# Shaping a minibinder against a thioredoxin domain

A phenylalanine on a helix near the target's C-terminus is the landmark of this site, offering a broad nonpolar ring close to an accessible β-strand. The target is a thioredoxin domain-containing protein from Methylophilus, and the design is a 66-residue minibinder. Every structure and binding outcome here is a computer prediction, and none is a measurement.

Target sequence: MTLTRLPVAIESQQQFNQQVATENFVVLLFTATWCEPCQVFYPVFAAAAEQYPDIRFVTVDIDVATDLIANFQVKQVPALMVVRDRVVIDMVTGAMHADELQHHIQMWQAMDMTAINAHFEHPSAAA

Starting binder: SSEFKLLNLPKGFLPWKIKEKDGKSYLKVIVKKSVPKEDKKKLIEELGYKIVKEDEDHYILMRELN

The predicted pose of the binder on its target:
Amino acid sequence: MTLTRLPVAIESQQQFNQQVATENFVVLLFTATWCEPCQVFYPVFAAAAEQYPDIRFVTVDIDVATDLIANFQVKQVPALMVVRDRVVIDMVTGAMHADELQHHIQMWQAMDMTAINAHFEHPSAAA
Amino acid sequence: SSEFKLLNLPKGFLPWKIKEKDGKSYLKVIVKKSVPKEDKKKLIEELGYKIVKEDEDHYILMRELN
Repeated sequence: MTLTRLPVAIESQQQFNQQVATENFVVLLFTATWCEPCQVFYPVFAAAAEQYPDIRFVTVDIDVATDLIANFQVKQVPALMVVRDRVVIDMVTGAMHADELQHHIQMWQAMDMTAINAHFEHPSAAA
Repeated sequence: SSEFKLLNLPKGFLPWKIKEKDGKSYLKVIVKKSVPKEDKKKLIEELGYKIVKEDEDHYILMRELN
């Protein structure tokens, strides 16, 4: 069912690879059951998933997805990692209010992915 | 602010690209040559990156995502 607006939980590097292969815009929340700020932030994150149906919102428990955590060197929770067109375009730490998250999403949506992908072809030519 | 960067990347690192090749996923990173040599060495020796391309100002590093 692709109708759901709730964030999707993933537990492994393989599931991460699948998400970014099939989705062009993914926002991941790194979280843990012991993380009180994560619990406070989750409702804000889940509301964004409902508000932005064209973005895939994903949760990652850092105590479960240990290979994924090591590969991206996640050191603190809560944290957001943003992937557009298979490029990690941002990492943001800390819980935030809904208006702050909305501002971040609008900035991520506005990023020029053509320019970013051109940089991977010609690094010295990109700003 | 810079204190919220989880990746703890040195100055001069750029976003990562996830690349598919032969049914495997790889993480591709562009690193400015101005990065301290110790940080570049850590990427290669500790994190398993290989240099796959180089130009005047950058290294292109890649590693497999297991």

At the start, the binder's first strand pairs with the target through backbone hydrogen bonds, W16 to target V88 and I18 to target R86. Between them, binder K17 lies against target V87 and the landmark F120, and hydrogen bonds to target N117. Binder I30, H58 and I60 gather around target P123.

Each candidate is built on the best design so far, the incumbent, and is compared with it.

## Candidate 1: K17E/I18A/I60R

Against the target, K17E/I18A/I60R is predicted to perform worse than the incumbent. No reliable pose emerges, so we reason from the old contacts. Glutamate reverses the charge beside target N117, alanine shrinks the side chain that met target F16, and arginine brings charge to target P123. Any of these could contribute.

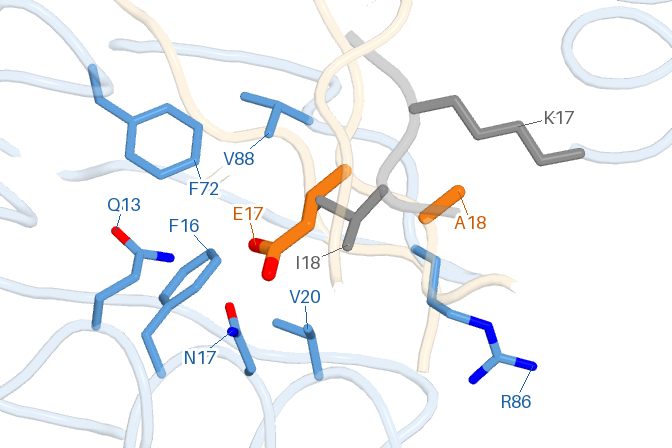
K17E and I18A laid onto the earlier pose near target F16, R86 and V88, with old side chains gray, new ones orange and target residues blue. Throughout, dashed lines are the polar contacts of just the one model drawn; only those that persist from model to model count as bonds in the text.

## Candidate 2: K19E

For K19E, the prediction is an improvement on the incumbent. Neither lysine nor glutamate holds a lasting target contact from this first-strand position, so the contacts do not explain the gain. K19E is carried forward.

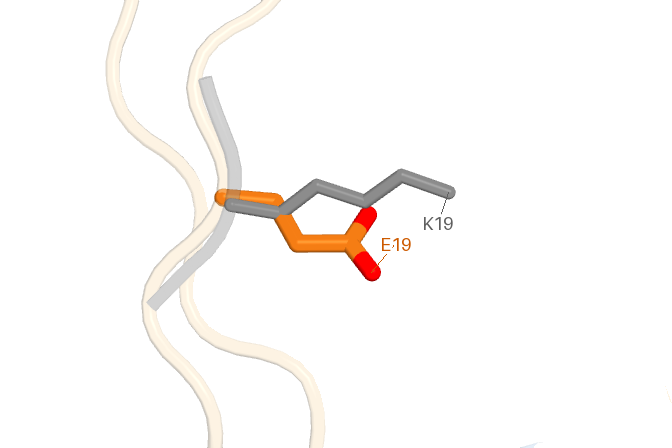
K19E, with no target residue close enough to draw.

## Candidate 3: K42E

Were the binder to take on K42E, predicted binding would be about the same. Position 42 sits in the binder's helix and engages the target with neither charge, which is consistent with this result. The incumbent keeps K42.

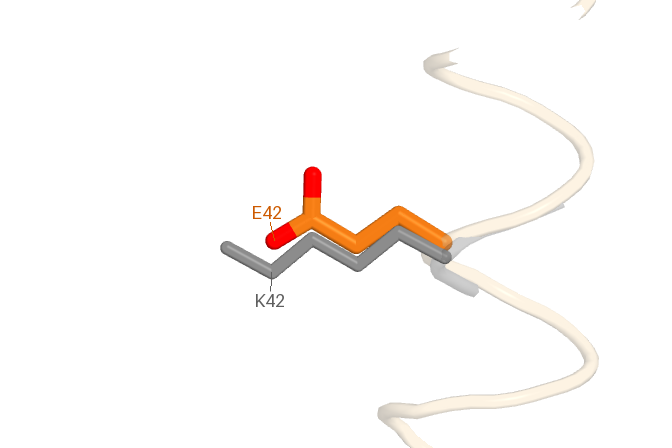
K42E, with no target residue within drawing range.

## Candidate 4: L9N/K17W/I18D

Predicted affinity for L9N/K17W/I18D goes down, and the binder's placement becomes uncertain. Its loop residue L9 has no steady contact to lose, so suspicion falls on the strand. Tryptophan replaces the flexible lysine that reached target N117, and aspartate puts a charge where isoleucine met the ring of target F16.

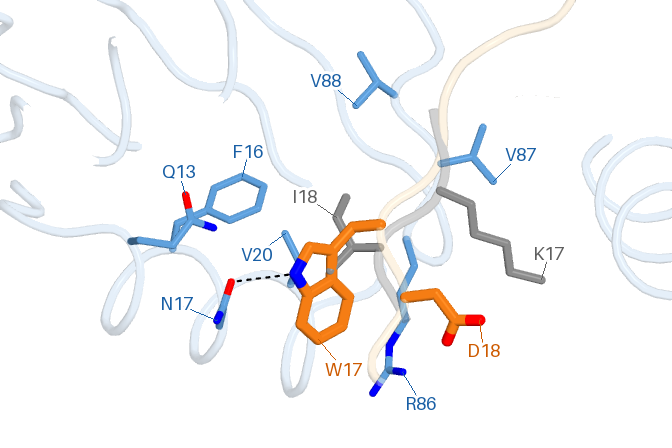
K17W and I18D near target F16, N17, R86 and V87.

## Candidate 5: W16R/I18Y/R63L

Adding W16R/I18Y/R63L is expected to make binding much tighter. Binder W16 lay against target F72, V88 and M91, whereas arginine hydrogen bonds to target Q73 and the backbone of target N71. Binder I18 touched target F16, whereas the larger tyrosine spreads over target N17, V20, A21 and R86. Both positions keep their backbone pairing.

On the binder's fourth strand, L63 rests against target N71 where arginine made a hydrogen bond. Broader packing and new polar contacts are plausible causes, but no single replacement can take the credit. All three are carried forward.

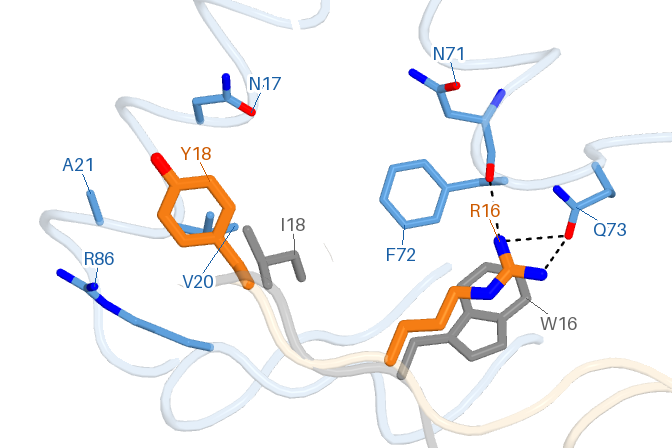
W16R and I18Y with target N17, V20, A21, N71 and Q73.

## Candidate 6: E3Y/Y18H/K28Y

Judged against the incumbent, E3Y/Y18H/K28Y confers greatly diminished predicted binding, with no dependable pose. Histidine is smaller and more polar than tyrosine and may cover target V20 and A21 poorly. On the second strand, K28Y removes a lysine that lay against target F120 and bonded to its backbone. Binder E3, in a loop, had no stable partner.

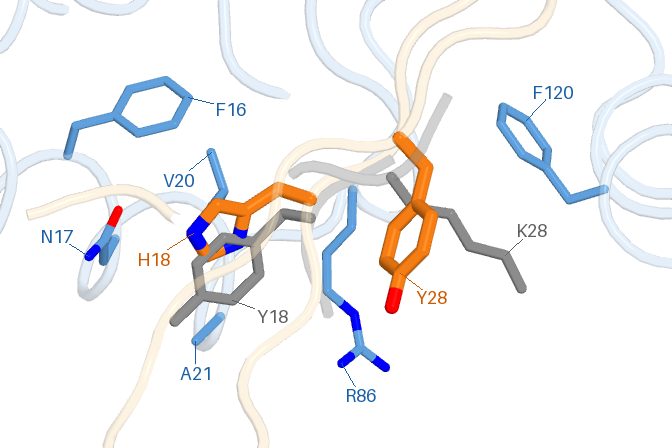
Y18H and K28Y with target V20, A21, R86 and F120.

## Candidate 7: L7I/K17M/S25T

Against the target, L7I/K17M/S25T is predicted to perform far worse than the incumbent. The binder shifts: M17 leaves target V87, N117 and F120 for target F16, N17 and V20, and pairs with the backbone of target R86. Binder R16 loses target Q73, and binder Y18 loses target A21.

Binder T25 meets target N17 more fully than serine did, while position 7 stays unengaged. Methionine resembles lysine in length but lacks its amino group, which may help hold the strand in register.

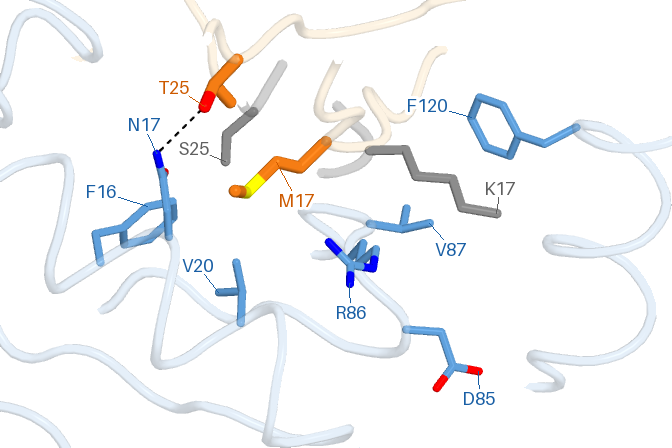
K17M and S25T with target F16, N17, V20, R86 and F120.

## Candidate 8: R16W/K17E/Y18I

For R16W/K17E/Y18I, the prediction is a large regression, and no convincing pose is found. Binder positions 16 and 18 revert, removing the side chains that reached target Q73, V20 and A21. Between them, glutamate cannot donate a hydrogen bond to target N117 as lysine can. These effects cannot be separated.

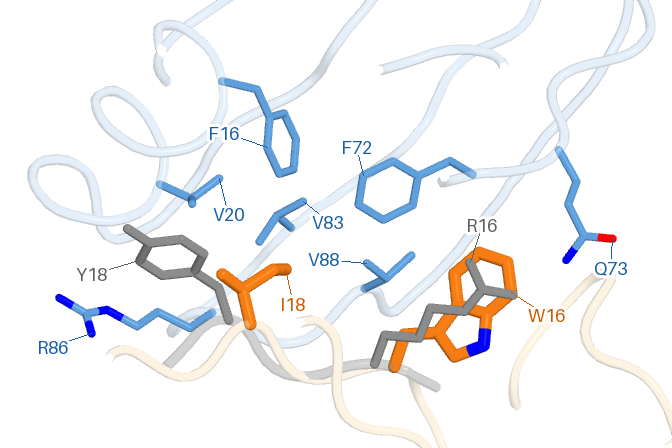
R16W and Y18I with target F16, V20, F72, Q73 and V88.

## Candidate 9: L7Y/E20W/L65Q

Were the binder to take on L7Y/E20W/L65Q, the expected result would be weaker binding. Previously unengaged, binder position 7 now meets target A115 and I116 and hydrogen bonds to target H119. Binder W20 covers target N17, V20, A21 and R86, a patch glutamate only grazed. Loop position 65 moves from target Q13 and N17 to target N71.

The pose shifts, however, breaking the bonds from binder R16 to target Q73 and binder K17 to target N117. The added packing apparently fails to repay what is displaced.

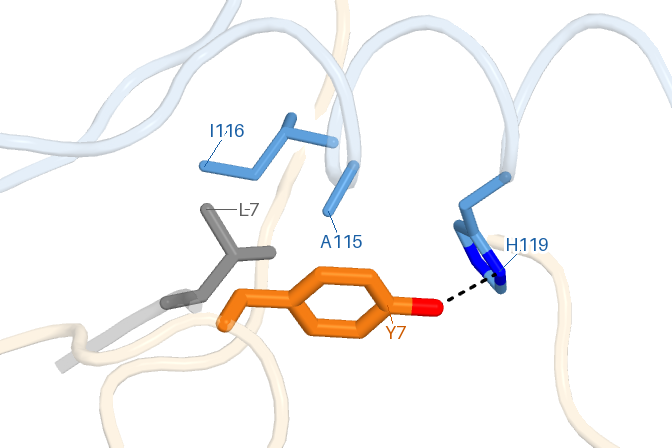
L7Y with target A115, I116 and H119, the old binder laid onto the new pose.

## Candidate 10: R16V/K17E/H58N

Predicted affinity for R16V/K17E/H58N goes down sharply, leaving the pose unresolved. Valine cannot reproduce arginine's side-chain bonds to target N71 and Q73, and glutamate again displaces the lysine at target F120. On the fourth strand, asparagine offers target P123 no ring to lean on. The damage may be shared.

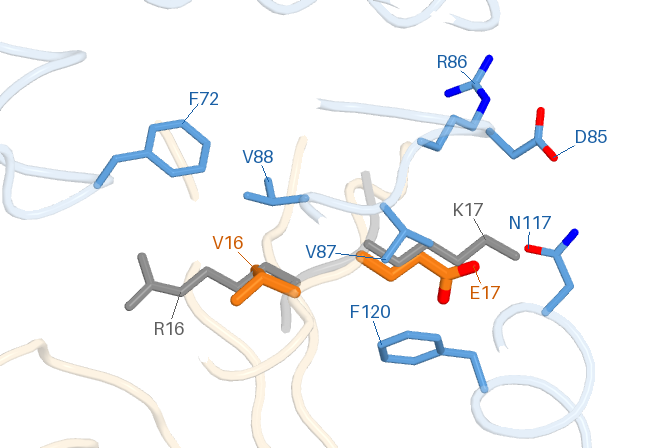
R16V and K17E with target V87, V88, N117 and F120.

## Candidate 11: K17F

Adding K17F is expected to make binding weaker. Phenylalanine abandons lysine's place at target V87, N117 and F120 and settles against target N17, V20 and R86. Binder P15 and F17 now pair with target V88 and R86, the roles formerly held by binder R16 and Y18. The strand has slipped by one residue, and this lone replacement suggests that lysine helps set the register.

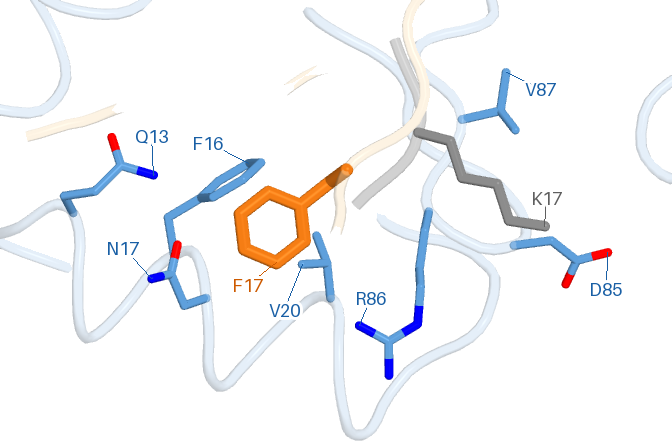
K17F with target N17, V20, R86 and V87.

## Candidate 12: R16H

Judged against the incumbent, R16H confers diminished predicted binding. Histidine keeps the backbone bond to target V88 but loses the bonds to target N71 and Q73. New contacts elsewhere, including binder F13 with target M91, do not make up the difference. Arginine's reach or charge probably suits this position better.

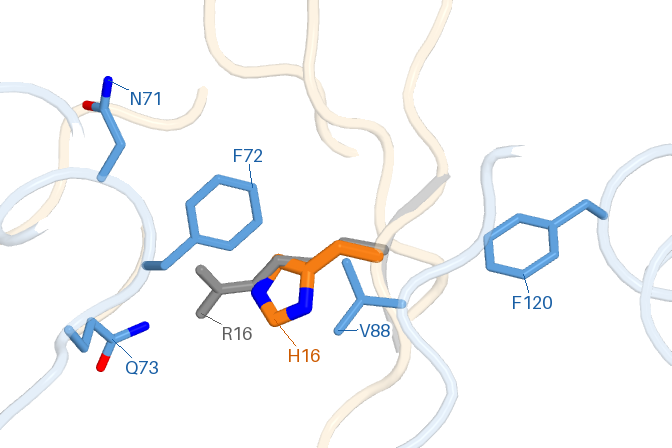
R16H with target N71, F72, Q73 and V88.

## Candidate 13: L27V/K40L/L63R

Against the target, L27V/K40L/L63R is predicted to perform better than the incumbent. On the second strand, the shorter V27 gives up target F72. The restored binder R63 only brushes target N71, and helix position 40 has no steady contact before or after.

These local changes do not explain the gain, but the pose shifts, bringing binder L6 onto target A115 and I116 and binder L7 onto target I116. That nonpolar packing may outweigh the losses: binder R16 releases target Q73, and binder Y18 leaves target N17 and A21. The bond to target Q73 thus appears dispensable. All three replacements are carried forward.

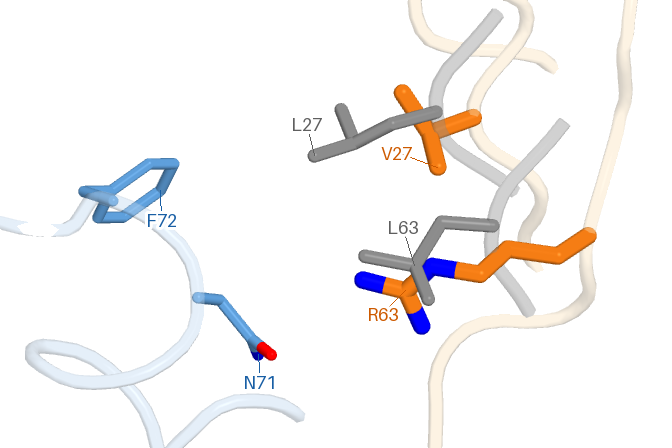
L63R and L27V with target N71 and F72.

## Candidate 14: K17Y

For K17Y, the prediction is a large regression. Lysine's packing against target R86, V87 and F120 and its bond to target N117 give way to a backbone bond with target R86. As the binder moves, its F4 loses target I116 and H119, and its L6 loses target A115. As with phenylalanine, a slipped strand is the likely explanation.

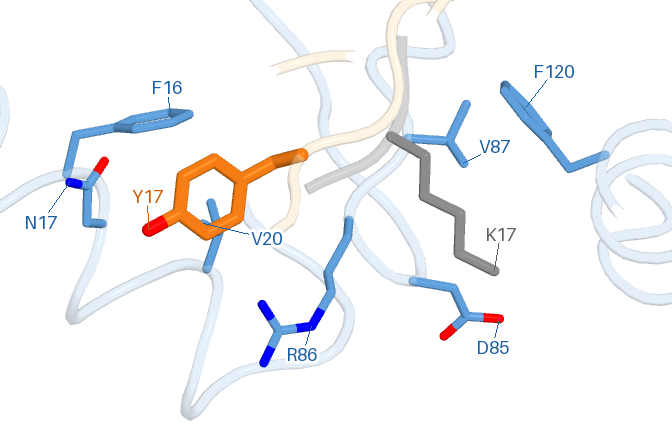
K17Y with target N17, R86, V87 and F120.

## Candidate 15: L6V/P15V/K17E

Were the binder to take on L6V/P15V/K17E, the expected result would be a severe loss of binding. No trustworthy pose remains. L6V shortens the reach toward target A115 and I116, and P15V may loosen a loop that only skims target F120. K17E is again suspect, although it has never appeared alone.

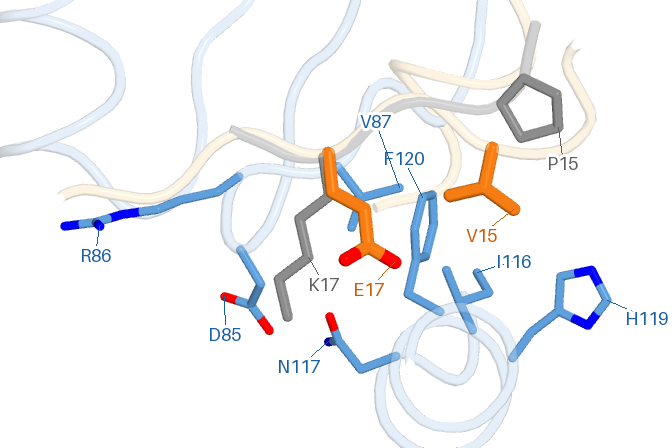
K17E and P15V laid onto the earlier pose, with target V87, I116, N117 and F120.

## Candidate 16: L6D/K17I/I30N

Predicted affinity for L6D/K17I/I30N falls steeply, and the binder cannot be placed with confidence. Aspartate brings charge to target A115 and I116, while isoleucine cannot make lysine's bond to target N117. On the second strand, asparagine replaces nonpolar packing against target H119, F120 and P123. Each looks like a chemical mismatch.

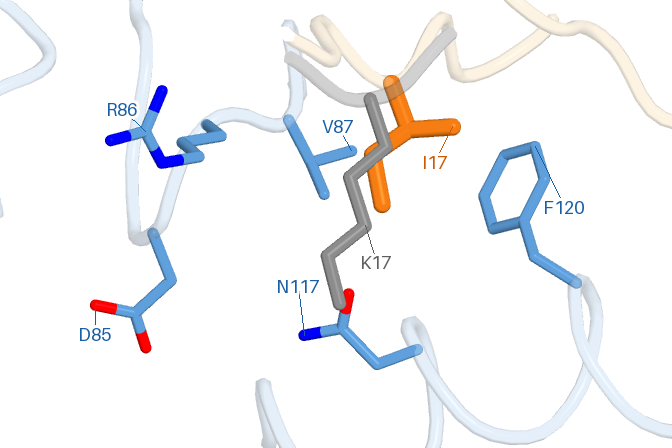
K17I with target R86, V87, N117 and F120.

## Candidate 17: F13K

Adding F13K is expected to make binding much weaker. In the binder's loop, phenylalanine covers target V88 and M91, while lysine retains only the latter. Binder L6 also loses target A115 and I116, and binder E20 loses target A21. The ring probably both shields a nonpolar patch and steadies the loop.

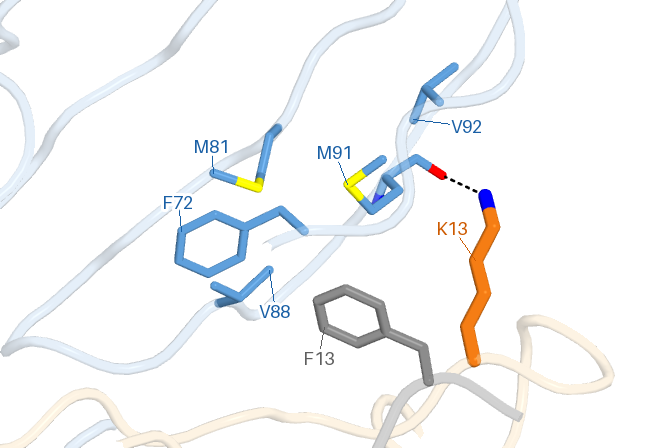
F13K with target F72, M81, V88 and M91.

## What this target wants

The best design is candidate 13, predicted to bind far better than the start, with a confidently modelled interface. It carries W16R/I18Y/K19E/L27V/K40L, with position 63 back to arginine.

Final binder: SSEFKLLNLPKGFLPRKYEEKDGKSYVKVIVKKSVPKEDLKKLIEELGYKIVKEDEDHYILMRELN

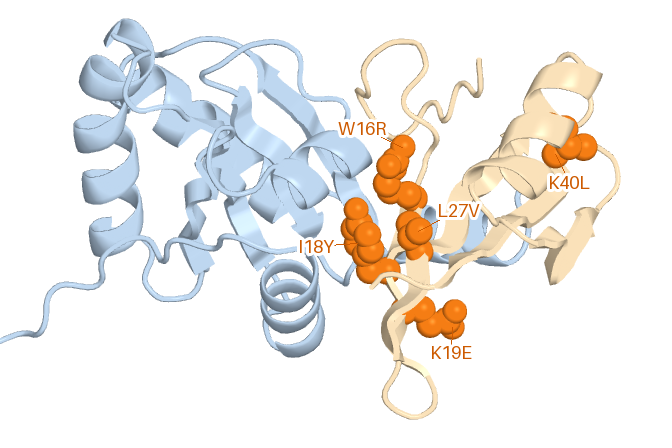
The whole final complex, with the target pale blue, the binder pale orange and side chains that differ from the start as orange spheres.

The predictions favor a binder strand whose positions 16 and 18 pair with the backbone of target V88 and R86. Between them they favor lysine at 17, its hydrocarbon stem against target V87 and F120 and its tip available to target N117. Arginine does better than histidine at 16, and tyrosine at 18 supplies a broad ring for target F16 and V20. Glutamate is preferred to lysine at 19, for reasons the contacts leave open.

Around that strand, the favored design uses nonpolar side chains: binder F13 on target V88 and M91, binder F4, L6 and L7 around target I116, and binder I30 on target H119, F120 and P123. Its polar rim, where binder K53 meets target E121 and binder D55 and H58 meet target S124, remains largely untested.

The predictions argue against replacing binder K17, since every candidate that does so fares worse, and against putting charge on the nonpolar patches. They also caution against bulky additions that gain contacts at the cost of that lysine's bond to target N117.